# Mutations in a minibinder against a Planctomycetota acylphosphatase

The starting design was an 82-residue helical minibinder set against an acylphosphatase from Planctomycetota. The structures and effects described here are a model's predictions, plausible but untested by experiment.

Target sequence: MGETSATPIRRRVLFQGRVQGVGFRYTTASIARRHPVVGFVRNLPDGSVELVAEAAPSVLDQFLADIASEFAGNIRQQEVREAVRDEDFANFEIRR

Starting design: MSELERIAKELVKKVVDEEGIKKPLAAARRIKKLFNEQYPDRYDIDESDEAEDYIYEFLEEKFKAKGLSTDFSEKADKKNKQ

A model of the two together, with the target as the first chain:
């Protein structure tokens, strides 16, 4: 395989479990600062956390792995889907 | 200033300035513990985005002012040399 295409993709991830009130959003934002990733993380009213992240596929894989490593004891389920690009992101933010 | 904002600011000051905690994750955990001990039936901070926002935002502000890391991950916490 030659040079990996850097074409960004967008993933939407729902985290379920003991994921609100444990610093999930702020820790995720901290991890995001160590990766070339843009998007947002927010708490949903049903108690889950929504992450939408855009980066090269290998970057997203590592970003999600870092989050899972930090919160392995809190995450009971996660759903990962590739998302359509319906808005542009300039940075990674905590969205309310 | 709301009561919740005042409490968060007080606890951040206590944990950072008085107890001298220098690692962001440890400070956040300590503040949450103190909050739950001192206000057990007044606020459910596990279900309050507002409380979490005040705690982490004041911690970031305080730690930035002291030239300390604002990385709340456990991985960064273990790599800090002080």
């Amino acid at each position: 395989m030659g040079e990996t295409s850097a074409t960004p993709i967008r993933r939407r991830v729902l985290f379920q479990g003991r994921v609100q009130g444990v610093g999930f959003r702020y820790t995720t934002a901290s991890i995001a600062r160590r990766h070339p990733v843009v998007g947002f993380v927010r708490n949903l009213p049903d108690g889950s956390v929504e992450l939408v992240a855009e980066a090269a596929p290998s970057v997203l894989d590592q970003f999600l792995a870092d989050i899972a490593s930090e919160f392995a004891g809190n995450i009971r389920q996660q759903e990962v889907r590739e998302a359509v690009r319906d808005e542009d992101f300039a940075n990674f933010e905590i969205r309310r | 200033m709301s009561e919740l904002e005042r409490i968060a600011k007080e606890l951040v000051k206590k944990v950072v300035d008085e107890e001298g905690i220098k690692k962001p994750l440890a400070a956040a955990r300590r503040i949450k513990k103190l909050f739950n001990e001192q206000y057990p039936d007044r606020y459910d901070i596990d279900e309050s985005d507002e409380a979490e926002d005040y705690i982490y935002e004041f911690l970031e502000e305080k730690f930035k002012a002291k030239g300390l890391s604002t990385d709340f991950s456990e991985k960064a916490d273990k790599k800090n040399k002080q």

Residue numbers belong to the binder unless marked as the target's. Helix 3 lay across the target's G21–G23 loop and the beginning of the next helix. E52 formed a salt bridge with target R25, D53 with target R25 and R96, and E57 with target R96. Y56 rested against target G23 and Y26, D49 hydrogen-bonded to target N43, and K32 reached from helix 2 to the backbone of target G21. A second patch, T70 through K75, ran along target T27, S30, R33, R34 and E70, held largely by backbone hydrogen bonds.

Each mutant was built on the best design so far, the incumbent, and compared with it.

## K22T, Y56F and E74A

K22 had no steady contact, and Y56 lay against target G23 and Y26. E74 made a backbone hydrogen bond to target E70, bringing like charges close. Relative to the starting design, predicted binding deteriorated.

F56 and A74 kept the packing and the backbone bond, and T22 stayed clear. F72 gained contact with target Y26, but S73 and K75 lost contacts with target E70. The second patch may have loosened, though no single mutation could be blamed.

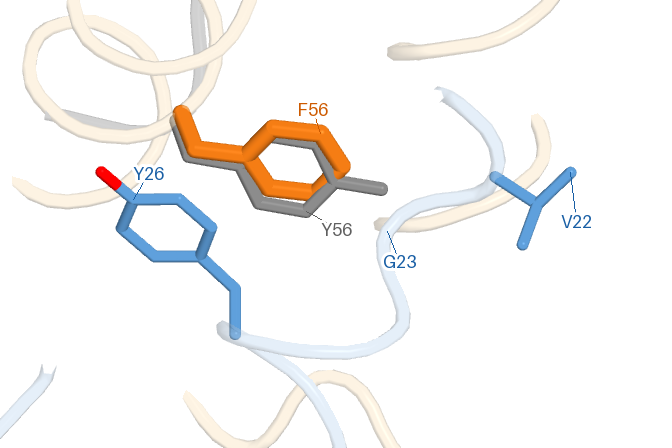
Y56F beside target V22, G23 and Y26, with the old side chain gray, the new one orange and target residues blue. The close-ups each come from a single predicted structure, whose polar contacts are dashed; only those that persist from model to model count as bonds in the text.

## E57V, D71G and S73E

E57 and D71 formed salt bridges with target R96 and R34, while S73 hydrogen-bonded to target R34 and touched target E70. These mutations sharply weakened predicted affinity.

The model could not place the mutant reliably. Removing salt bridges from both patches while adding an acid near target E70 was a plausible cause.

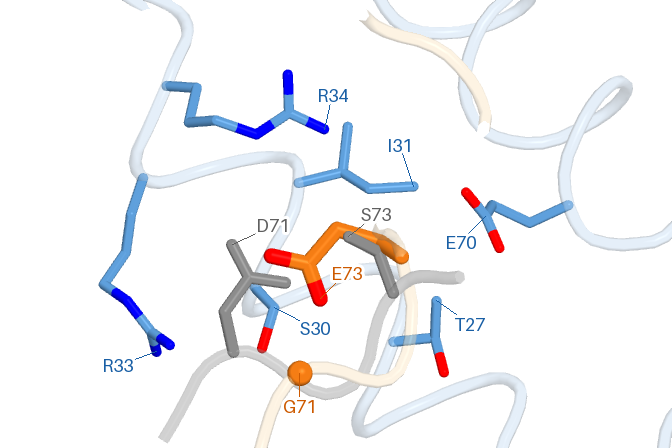
S73E and D71G near target S30, R33, R34 and E70.

## D53Q, D71Y and E74H

D53 paired with target R25 and R96 and hydrogen-bonded to target Y26. D71 paired with target R34, and E74 held target E70 through its backbone. Per the model, binding moved steeply downward.

Q53 only grazed target Y26 and R96, and E57 lost its salt bridge. Y71 spread over target S30, I31 and R34, and H74 kept the backbone bond. The added packing apparently could not replace charge pairing with the target's arginines.

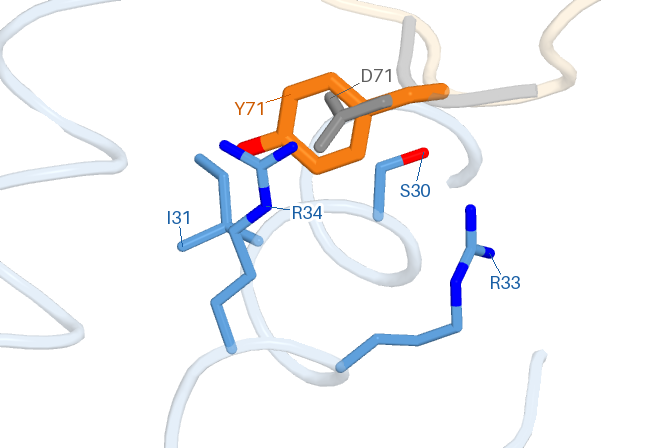
D71Y with target S30, I31, R33 and R34.

## S73T and E74A

S73 hydrogen-bonded to target R34 and touched target E70, whose carboxylate also lay close to E74. Against the incumbent, computed binding improved, and both mutations were carried forward.

T73 kept the hydrogen bond and nestled against target T27, I31 and E70, as threonine adds a methyl without giving up the hydroxyl. A74 kept the backbone bond and removed a likely repulsion. Either could have helped, although E74A had not been enough in the first mutant.

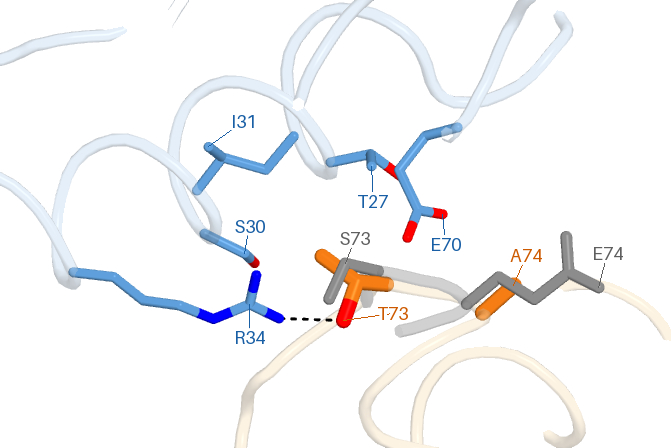
S73T and E74A among target T27, I31, R34 and E70.

## D49Q and D53W

D49 hydrogen-bonded to target N43, and D53 engaged target R25, Y26 and R96. The pair greatly reduced expected affinity.

Q49 retained target N43 and added a hydrogen bond to target Q20. W53 leaned on target Y26 and R96, but an indole cannot form salt bridges. Leaving the arginines without that acid was the likelier cost.

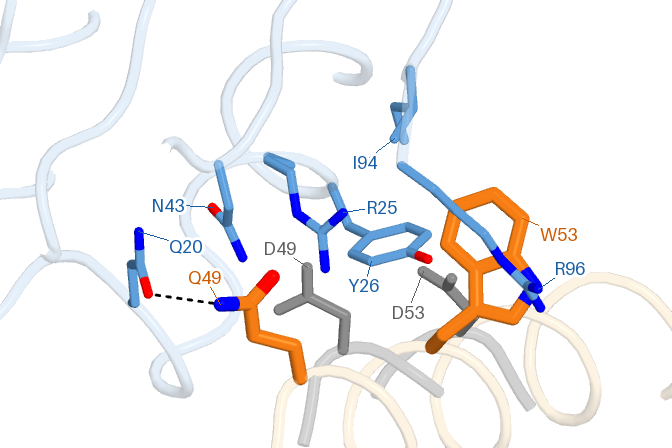
D53W and D49Q near target Q20, R25, Y26, N43 and R96.

## E52A and D53E

E52 paired with target R25, hydrogen-bonded to the backbone of target G23 and touched target G21 and Y26. D53 bridged target R25 and R96. In the model, binding fell far below the incumbent's.

A52 made no lasting contact. E53 kept its salt bridges and hydrogen-bonded to target N43, which D49 released. Losing the carboxylate at 52 probably mattered most, though the longer acid at 53 may also have disturbed its neighbours.

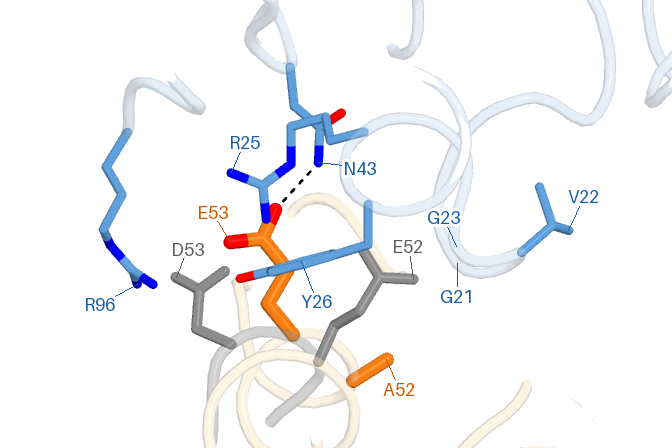
D53E and E52A with target G21, G23, R25, N43 and R96.

## Y56R and A76V

Y56 covered target G23 and Y26, whereas A76 only brushed target R34. Compared with the incumbent, predicted binding deteriorated severely.

No dependable arrangement of the complex emerged. Arginine exchanged a flat ring for a flexible positive side chain on a face already rich in arginine, making it the likelier culprit, but A76V was not tested alone.

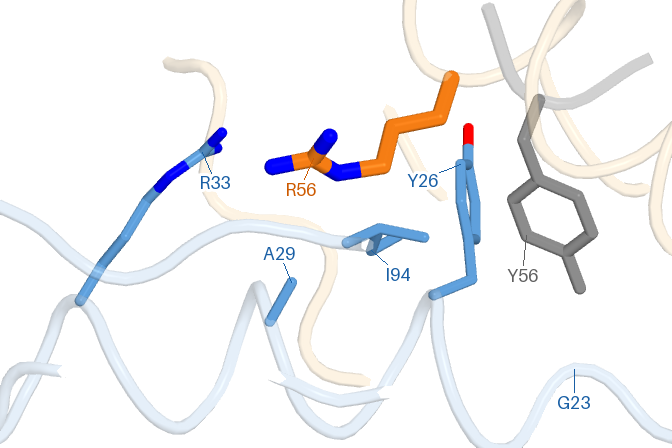
Y56R near target G23, Y26 and R33.

## D49A and Y56L

D49 bonded to target N43, and Y56 sat over target G23 and Y26. This combination weakened computed affinity by a wide margin.

Again the binder's position was uncertain. Alanine cannot make the side-chain hydrogen bond, and branched leucine may cover an exposed glycine less well than a ring does. Their shares could not be separated.

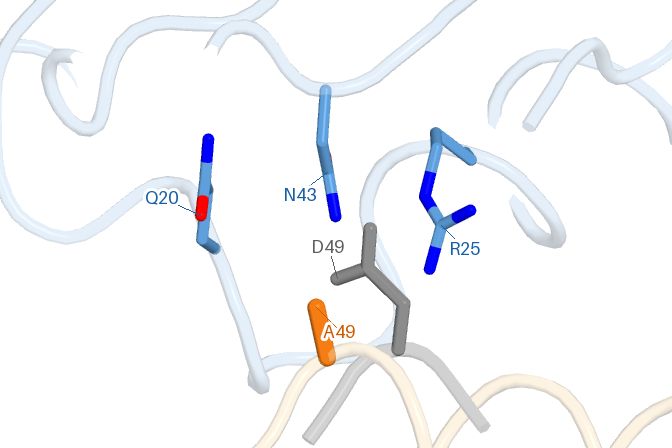
D49A with target Q20, R25 and N43.

## F72Q and A74T

Both residues bonded through their backbones, F72 to target T27 and S30, and A74 to target E70. Per the model, binding dropped steeply.

Q72 touched target T27 but kept only the bond to target S30, while T74 added a hydrogen bond to target E70. T70 lost its bond to target R33, and T73 its contact with target T27. The phenyl ring may have been holding this loop in register.

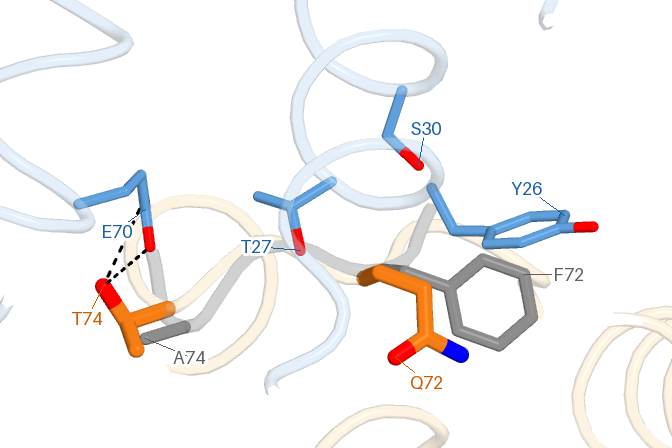
F72Q and A74T beside target Y26, T27, S30 and E70.

## E60I

E60, on helix 3, made only glancing contact with target R33. Relative to the incumbent, predicted binding improved, and E60I was kept.

I60 settled against target Y26, and E57 gained packing and a hydrogen bond with the same tyrosine. A hydrophobic side chain one turn from Y56 probably covered that ring more usefully than an acid with no firm partner.

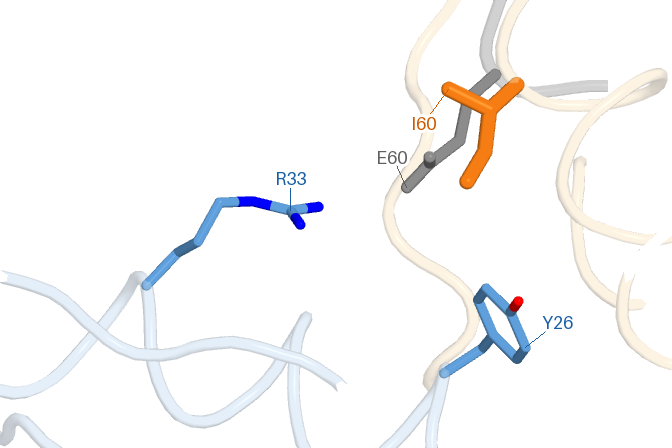
E60I with target Y26 and R33.

## D53S, E57N and A74I

D53 paired with target R25 and R96, and both it and E57 hydrogen-bonded to target Y26. A74 made its backbone bond to target E70. The mutations markedly weakened predicted affinity.

S53 kept only the bond to target Y26, a residue N57 scarcely reached. I74 added packing against target E70. As with glutamine and tryptophan, a neutral residue at 53 gave up the salt bridges, the likeliest source of the loss.

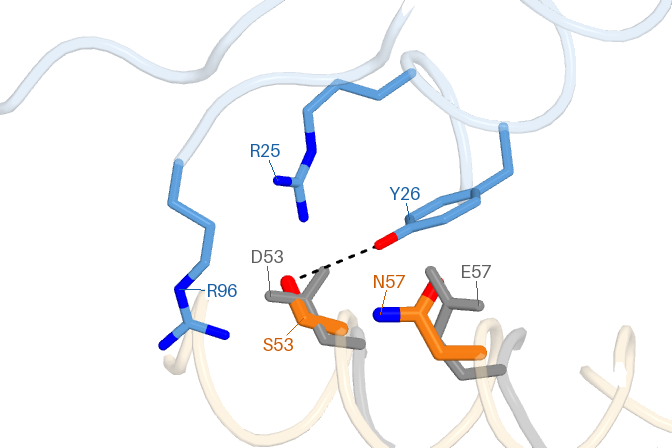
D53S and E57N near target R25, Y26 and R96.

## K32R, T73S and A74E

K32 hydrogen-bonded to the backbone of target G21. T73 bonded to target R34 amid target T27, I31 and E70, and A74 also bonded to target E70. According to the model, binding moved far downward.

R32 hardly met target G21. S73 kept the hydrogen bond without the packing, and E74 restored the like-charge approach to target E70. Undoing the earlier pair of mutations probably contributed, with K32R a possible further cost.

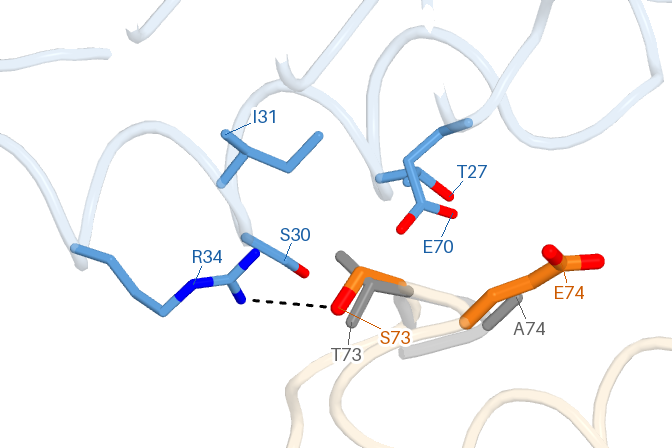
T73S and A74E among target T27, I31, R34 and E70.

## I45Q

I45, early in helix 3, had no persistent contact with the target. Against the incumbent, computed binding deteriorated.

Q45 gained a hydrogen bond to target Q20, but K32 lost its bond to target G21, E57 its bond to target Y26, and D49 its packing against target N43. These scattered losses suggested that isoleucine had helped position the binder.

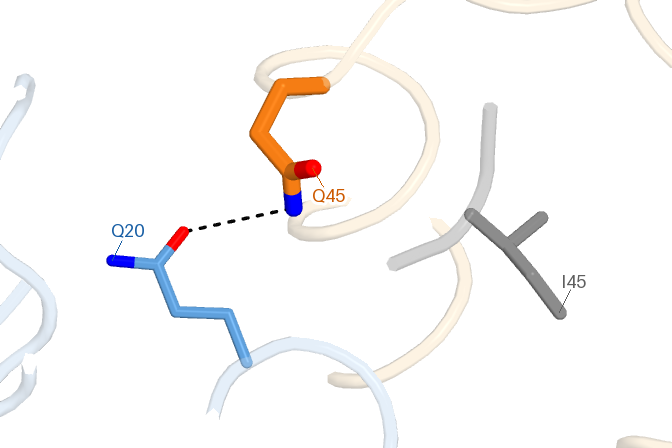
I45Q near target Q20, with the old binder overlaid on the new pose.

## F72L

F72 made backbone hydrogen bonds to target T27 and S30. The mutation weakened expected affinity.

L72 touched target Y26 and kept the bond to target S30, but both it and T73 lost target T27. Glutamine had cost the same backbone bond, which suggested that the loop's shape depended on the ring and that hydrophobicity alone was insufficient.

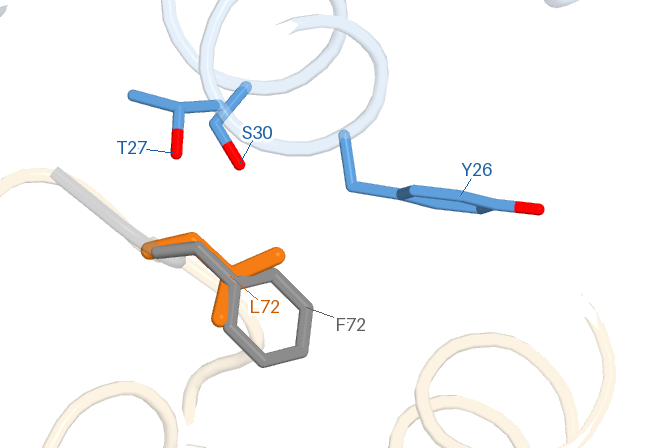
F72L with target Y26, T27 and S30.

## K32L, D41G and K75E

K32 bonded to the backbone of target G21, and D41 had no steady contact. K75 made a backbone bond to target E70 but put its positive charge near target R34. Per the model, binding moved upward, and this mutant became the incumbent.

L32 lay against target V22, E75 lay against target R34, and G41 stayed clear. N36 took over the bond to target G21, and I45 met target N43 and L44, although E52 and E57 lost some contacts. New hydrophobic packing and relief of repulsion were both plausible contributors.

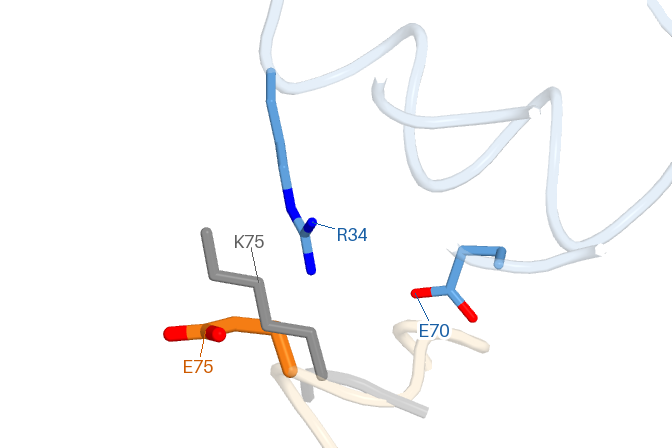
K75E beside target R34 and E70.

## E52L

E52 paired with target R25, hydrogen-bonded to the backbone of target G23 and touched target Y26. Relative to the incumbent, predicted binding deteriorated sharply.

L52 merely rested against target G21, and the new N36 and I45 contacts vanished. This single mutation supported the reading of E52A: the site appeared to need a carboxylate, able both to pair with arginine and to accept a backbone hydrogen bond.

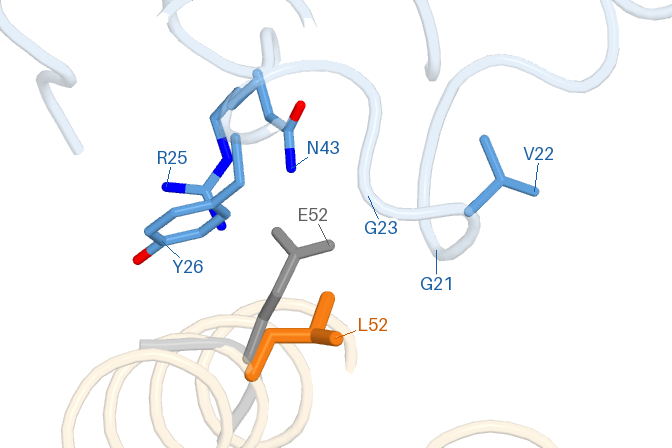
E52L with target G21, G23, R25 and Y26.

## L32Q

L32 made a hydrophobic contact with target V22. The mutation lowered computed affinity.

Q32 bonded to the backbone of target G21, as lysine had, and R29 and E52 gained bonds to the backbone of target V22. However, the N36 and I45 contacts disappeared. Leucine evidently supported a better seating than these hydrogen bonds did, so it probably accounted for part of the earlier gain.

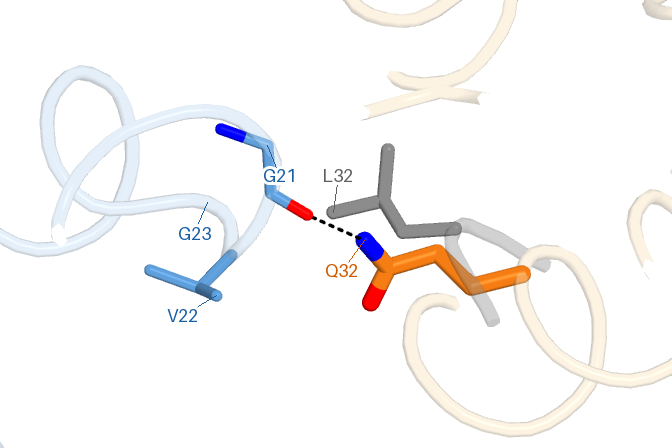
L32Q beside target G21, V22 and G23.

## Y56W

Y56 still lay across target G23 and Y26. In the model, binding moved steeply downward.

W56 touched the same residues, so the contacts did not explain the loss. The larger indole may have fitted this surface poorly.

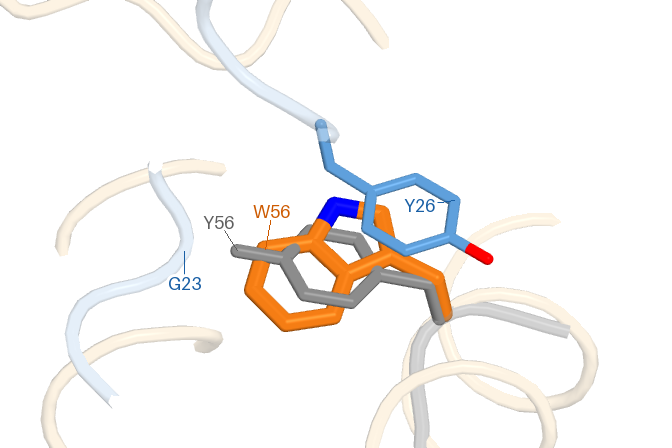
Y56W against target G23 and Y26.

## L32K, E50N and Y56W

L32 touched target V22, E50 touched target R96, and Y56 touched target G23 and Y26. Against the incumbent, predicted binding deteriorated greatly.

K32 returned to the backbone of target G21, and the N36 and I45 contacts were lost, as with glutamine. N50 left the interface, while W56 kept its partners. Y56W alone had caused a large predicted loss, so the cost of the other mutations remained unclear.

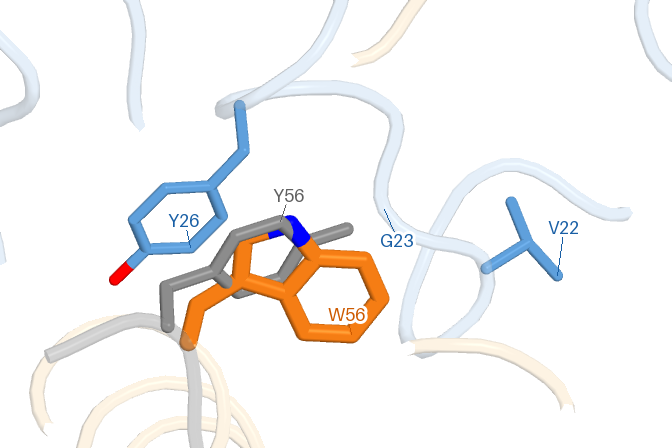
Y56W with target V22, G23 and Y26.

## The final design

The best design overall carried K32L, D41G, E60I, S73T, E74A and K75E. Its predicted binding was far better than the start's, and its interface was modelled with confidence.

Final design: MSELERIAKELVKKVVDEEGIKKPLAAARRILKLFNEQYPGRYDIDESDEAEDYIYEFLIEKFKAKGLSTDFTAEADKKNKQ

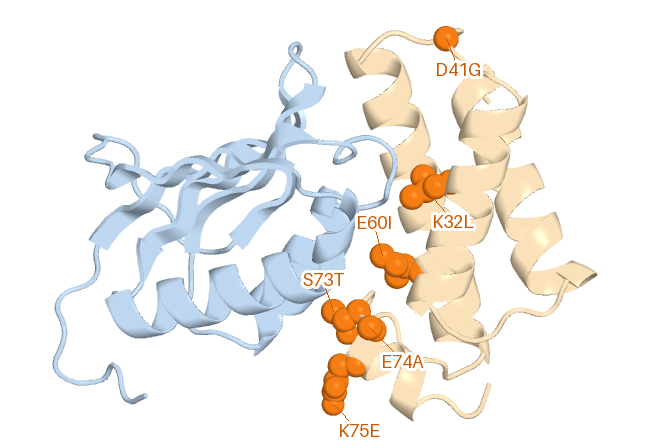
The whole final complex, with the target pale blue, the binder pale orange and the side chains that differ from the start as orange spheres.

## What the predictions favored

The predictions favored an acidic helix facing target R25 and R96, with glutamate at 52 and aspartate at 53, and D49 bonded to target N43. Every mutant that neutralized 52 or 53 fared far worse, though only E52L tested this in isolation.

Around those charges, they favored closely fitted packing: tyrosine at 56 over target G23 and Y26, leucine at 32 against target V22, and isoleucine at 45 against target N43 and L44. Isoleucine at 60 also helped, although its contact with target Y26 was not steady in the final complex.

In the second patch, they favored phenylalanine at 72, apparently to preserve backbone bonds to target T27 and S30. The preferred neighbours, supported only by combined mutations, were acids at 71 and 75 near target R34, threonine at 73 bonded to that arginine, and a small neutral residue at 74 beside target E70.

The predictions argued against like charges near target R34 or E70, tryptophan at 56, and trading the hydrophobic residues at 32 or 45 for an extra hydrogen bond.